Student: An arginine juts from a strand of our target, an mRNA interferase from Bacillota, and meets an aspartate on a 65-residue minibinder.

The target is MKRGEVYLADLSPVQGSEQGGKRPVVIIQNNVGNRHSPTVIVAAITGKINKAKIPTHVEISKEAYKLDMDSVILLEQIRTVDKTRLQEKLTYLDEDKMREVNEALKVSLELEPKKKRKKNKTNRK

The starting binder is DRPRYFEQAKQVGEIAEKYGLLAFADPLEEGNTPYIEVVVQDKDLRLLAAIYFDKDGNLIKVKKQ

Structure prediction before any mutation:
Amino acid sequence: MKRGEVYLADLSPVQGSEQGGKRPVVIIQNNVGNRHSPTVIVAAITGKINKAKIPTHVEISKEAYKLDMDSVILLEQIRTVDKTRLQEKLTYLDEDKMREVNEALKVSLELEPKKKRKKNKTNRK
Amino acid sequence: DRPRYFEQAKQVGEIAEKYGLLAFADPLEEGNTPYIEVVVQDKDLRLLAAIYFDKDGNLIKVKKQ
């Protein structure tokens, strides 16, 4: 299991507004965690049926990724799951798509200041 | 042979868009019985409704917040 891979996952049972059932998820956890932890962090993938979107959504084409329908990654629907919930690997996202995922994650988790002071964070090396 | 619920899901998506709402659709199964779950949210991510259609496009149920 590696970051950017898409798996079919059984997300049942769920509560409230959670996305449940057997659906695609993308692994967003770093690969050190993916190797060593019994859990992984995933984002839900759902079918796209309207044009409305928010900055935490990343669109993925059914043709480019061999999915059954045009889809959206919901970076506001992130979840830690046991690896045993992941079934078959469906596809993987390329580097450019994962860059979009990274930007949506920053928005979802407020990891970037609104003043665009990102260079201060990147200079923390 | 293709389930007819995709058209119903698309219609929900069109209505949701007119009100500035988000809508998503997931084909699912219960046992071997296919259905679609259509989720409607506002832009503050509050779940407003989950709407379910069977393979023929008939409304099964609506769960509201």

How do they fit together?

Tutor: Every structure and outcome here is computed, not measured. That pair is target R23 and binder D26. The binder's first strand runs along target T46 to I49, with a backbone hydrogen bond from A25 to target G47, while its first helix reaches target N50 and K51.

Student: The first candidate is K10→I + E17→I + L22→F + L47→F. Binder E17 lies against target N50 and K51, and L22 against target A52, K53 and I54; K10 and L47 make only glancing contact. Does this improve recognition?

Tutor: No, predicted recognition worsens sharply, and no reliable pose emerges. Isoleucine cannot replace E17's hydrogen bond to the target K51 backbone, which may contribute.

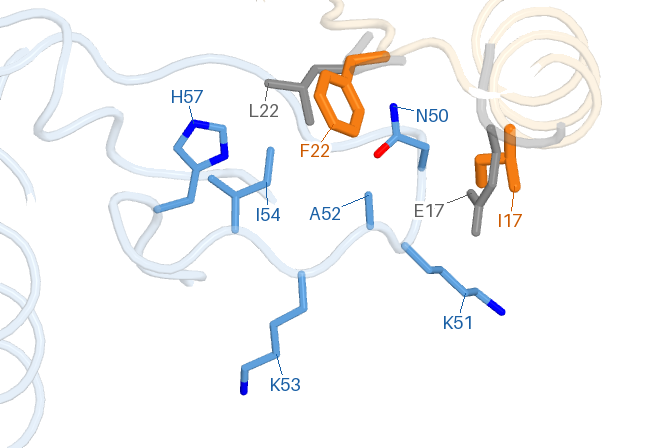
L22→F and E17→I near target N50, K51 and I54, with old side chains gray, new ones orange and target residues blue. Here and below, any dashes link polar atoms that lie close in one sampled model; the description keeps to bonds found in a majority of the models.

Student: Binder L21's backbone hydrogen-bonds to target N50. Does L21→E + L22→G hurt or help?

Tutor: It hurts predicted binding, leaving the placement uncertain. Glycine would give up L22's packing and may loosen the strand.

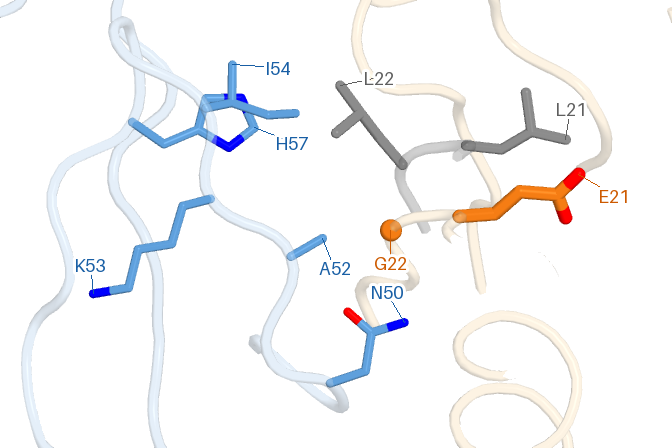
L21→E + L22→G beside target N50, A52 and I54.

Student: Binder A23 touches target I49, D26 pairs with target R23, P27 meets target M69, and E37 grazes target Q19 and R23. Which way does A23→D + D26→R + P27→G + E37→Q shift affinity?

Tutor: Far downward, by prediction, with no dependable pose. Setting an arginine opposite target R23 is one plausible cause.

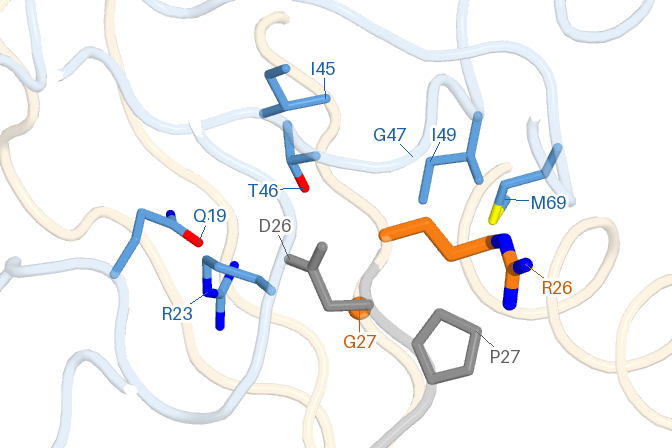
D26→R and P27→G, overlaid on the earlier pose, near target R23, T46 and M69.

Student: Does just A23→E + E37→Q, facing target I49 and R23, improve recognition?

Tutor: No, modelled recognition worsens, and the binder has no clear placement. A charged glutamate probably suits hydrophobic target I49 poorly.

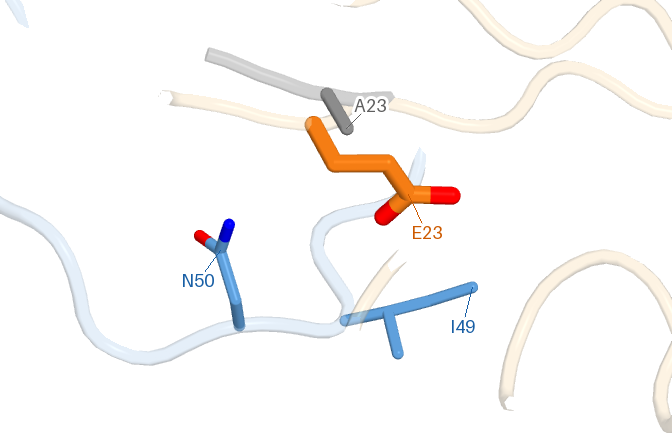
A23→E beside target I49 and N50.

Student: E17→D shortens the side chain that hydrogen-bonds to the target K51 backbone. Does it hurt or help?

Tutor: It helps predicted binding and becomes the running best. Aspartate keeps the old contacts and adds hydrogen bonds to target N50 and the A52 backbone. The shorter reach seems to seat the carboxylate better against this loop.

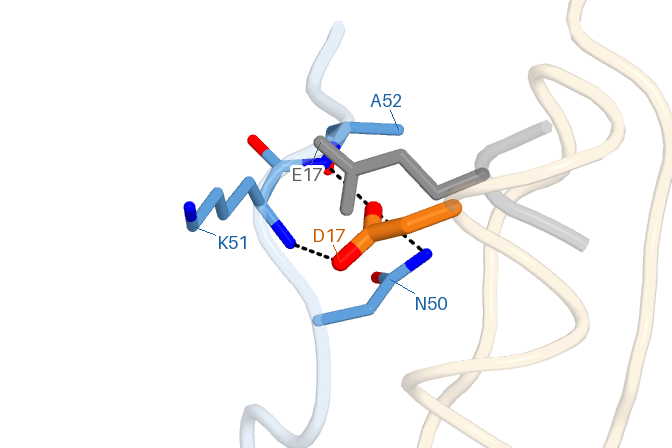
E17→D with target N50, K51 and A52.

Student: Where does L22→S send affinity, given that the leucine rests on target A52, K53 and I54?

Tutor: Downward, as computed. Serine only brushes the loop, and binder K43 loses its contact with target I54. Reduced hydrophobic packing is the likely cost.

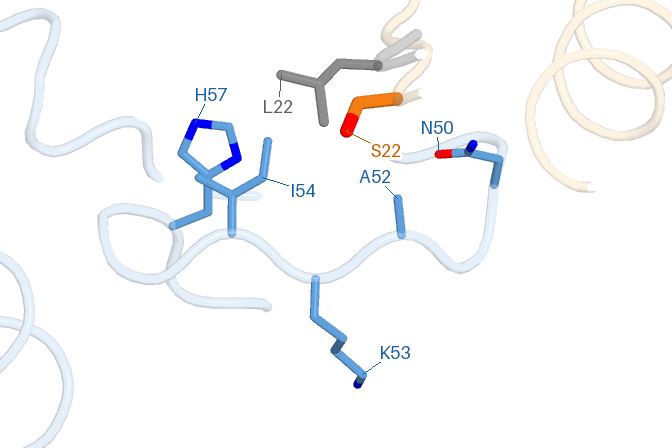
L22→S near target A52, K53 and I54.

Student: In the running best, binder P27 only skims target K22 and M69. Does P27→G improve recognition?

Tutor: No, it is predicted to worsen. Glycine makes no lasting contact, and binder E37 loses a salt bridge to target R23. Proline's stiffness may help hold this region in shape.

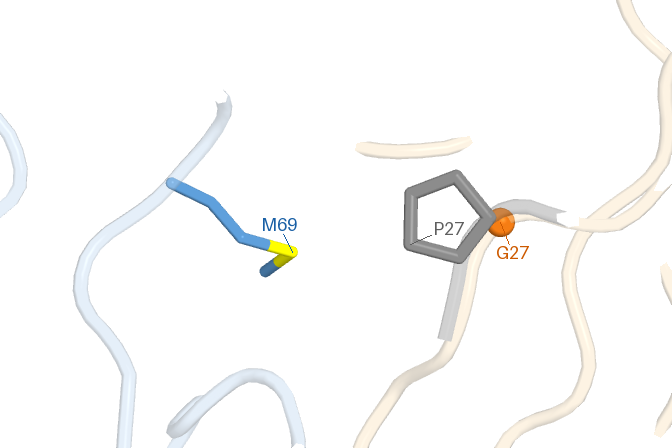
P27→G beside target M69.

Student: Binder D26 forms a salt bridge with target R23 and a hydrogen bond with target T46. Does D26→T hurt or help?

Tutor: It hurts modelled binding. Threonine hydrogen-bonds to both partners but cannot form the salt bridge, suggesting that the negative charge itself matters.

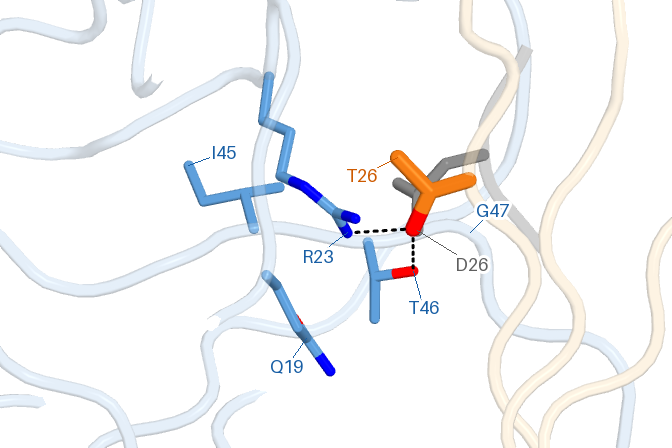
D26→T with target R23 and T46.

Student: Which way does R2→K + L22→S + V38→I + Q41→K move affinity? Binder R2 and Q41 have no steady contacts, V38 grazes target I49, and L22 still rests on the target loop.

Tutor: Upward in the prediction, so all four join D17 in the running best. K41 gains a hydrogen bond to the target S17 backbone; S22 and I38 touch lightly, and K2 has no steady partner. Binder L28, E37 and K43 lose contacts with target G21, R23 and I54, respectively. Since L22→S alone is unfavorable, the others apparently compensate, perhaps through K41, though no candidate isolates it.

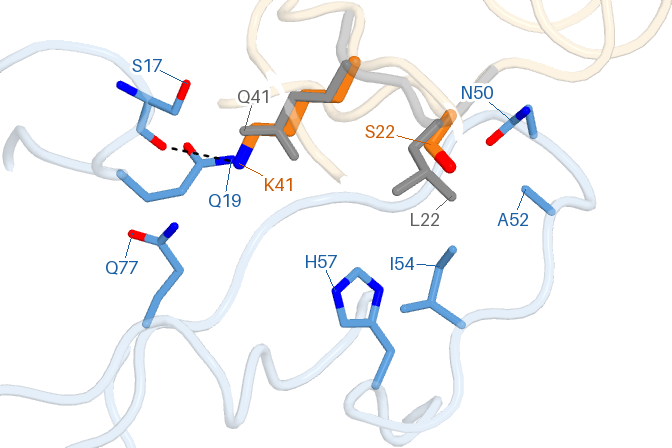
L22→S and Q41→K with target S17, N50 and I54.

Student: Binder S22 now just brushes target N50, A52 and I54. Does S22→W improve recognition?

Tutor: No, computed recognition worsens greatly, although tryptophan lies against target A52, K53, I54 and H57. Those contacts don't explain the drop; the ring may be too bulky where leucine fits.

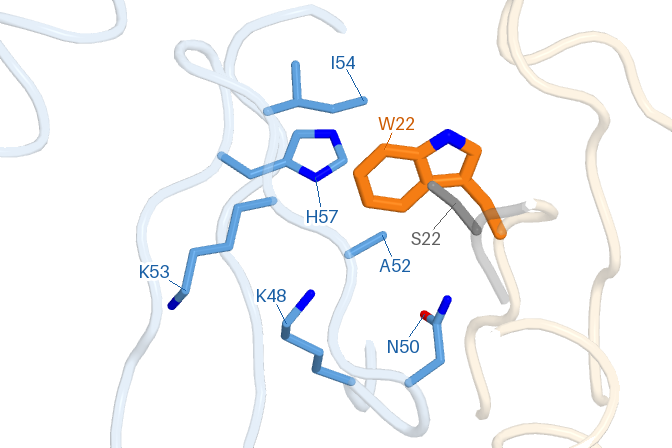
S22→W near target A52, K53, I54 and H57.

Student: Binder G13, A16 and A23 sit around target I49 and N50, and L47 contacts target S17. Does G13→S + A16→D + A23→G + L47→P hurt or help?

Tutor: It hurts predicted binding badly, with no trustworthy pose. Larger helix residues may crowd the target loop, glycine removes a packing methyl, and proline may disturb the backbone hydrogen bond to target S17.

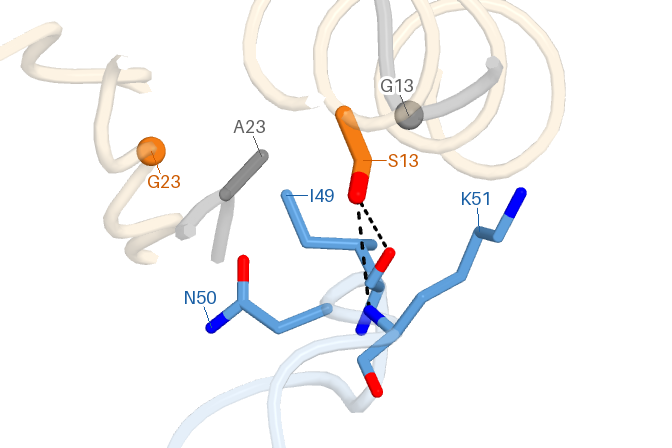
A23→G and G13→S near target I49, N50 and K51.

Student: Binder L28 lightly touches target K22, as E37 does target R23. Where does L28→K + E37→Q take affinity?

Tutor: Expected affinity rises, and both mutations enter the running best. Q37 still grazes target R23, while K28 puts a positive charge near that arginine, which would normally be unfavorable. The contacts don't account for this gain.

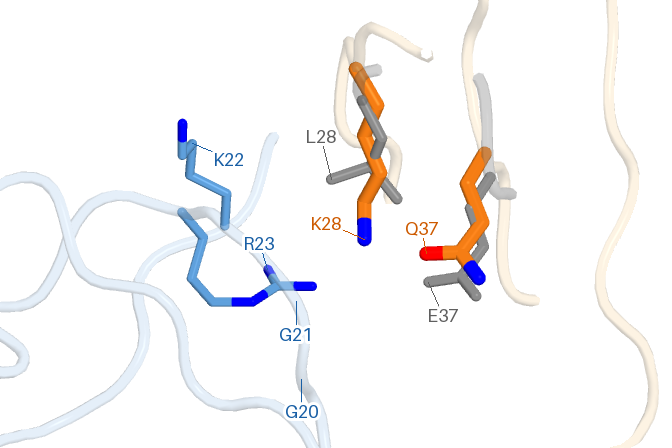
L28→K + E37→Q beside target K22 and R23.

Student: Does D17→S + F24→E + D26→P + V39→I improve recognition? Binder F24 nestles against target T46, H57 and V72, D17 and D26 hold their polar partners, and V39 skims target Q19.

Tutor: No, predicted recognition is far worse, and the pose is unresolved. Both aspartates and the aromatic ring go together, so any of those losses could be responsible.

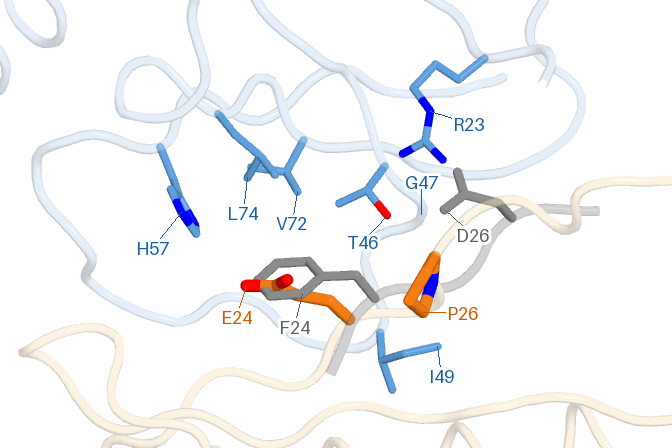
F24→E and D26→P with target R23, T46, H57 and V72.

Student: Binder A16, D17 and A23 all contact target N50, and K41 bonds to target S17. Does A16→L + D17→T + A23→S + K41→N hurt or help?

Tutor: It hurts computed binding severely, without a settled pose. The close fit around target N50 may tolerate neither extra bulk nor loss of the carboxylate.

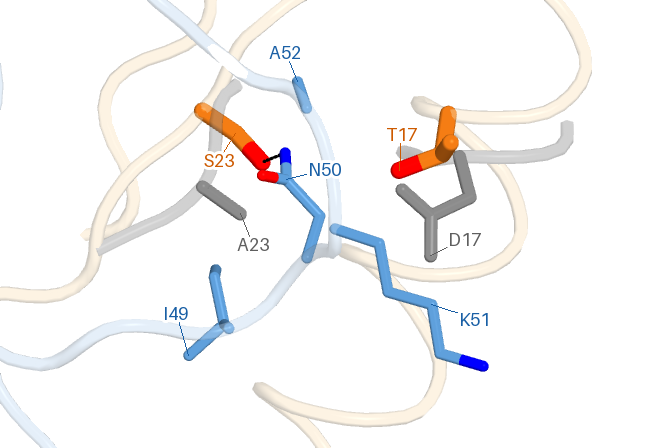
A23→S and D17→T near target I49, N50 and K51.

Student: Which way does S22→P + A23→G shift affinity, with the serine brushing the target loop and the alanine against target I49?

Tutor: Steeply downward, as modelled. P22 touches lightly, and G23 keeps the backbone hydrogen bond to target N50 but loses target I49. Binder A9, A16 and D26 also lose packing, although F6 and V12 gain some. The binder seems to sit differently, and either mutation could cause that.

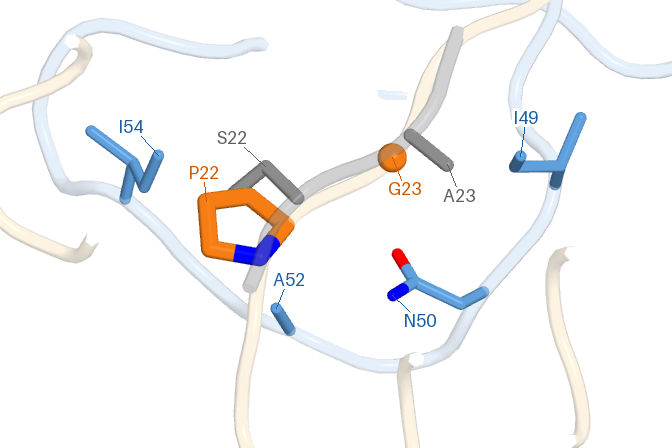
S22→P + A23→G beside target I49, N50 and I54.

Student: Binder A9 and A23 touch target I49, D26 pairs with target R23, and Q65 grazes target G16. Does A9→F + A23→M + D26→F + Q65→D improve recognition?

Tutor: No, it is predicted to worsen greatly, with no credible pose. Phenylalanine cannot keep the salt bridge, and the larger side chains probably crowd target I49.

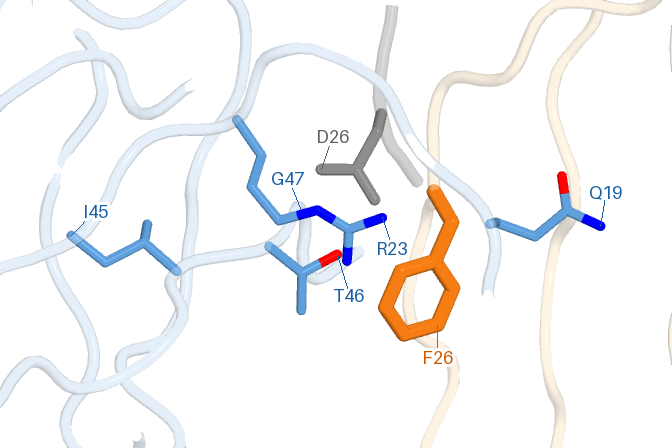
D26→F near target R23 and T46.

Student: Which design is best overall?

Tutor: The one carrying R2→K + E17→D + L22→S + L28→K + E37→Q + V38→I + Q41→K. Its predicted binding is far better than the starting design's, and its interface is modelled with confidence.

Its sequence is DKPRYFEQAKQVGEIADKYGLSAFADPKEEGNTPYIQIVVKDKDLRLLAAIYFDKDGNLIKVKKQ

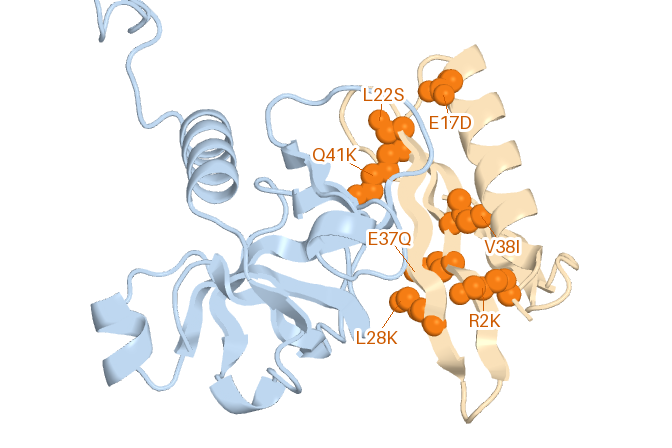
The whole final complex, with the target pale blue, the binder pale orange and side chains that differ from the start as orange spheres.

Student: So what does this target want from a binder?

Tutor: The predictions favor a strand whose backbone bonds to target G47 and N50, supported by two aspartates: binder D26 for target R23 and T46, and D17 for the target loop at N50 and K51. Single mutations support both, along with proline at binder position 27. At position 22, leucine does better than serine in isolation, and tryptophan far worse than serine.

Less directly, they favor small alanines at binder positions 9, 16 and 23 around target I49 and N50, aromatic F24 against target T46, H57 and V72, and a long hydrogen-bond donor at 41 reaching target S17. They disfavor removing the negative charge at 26, putting glycine into the first strand, and bringing bulk or charge against target I49, though that last warning rests on combined mutations.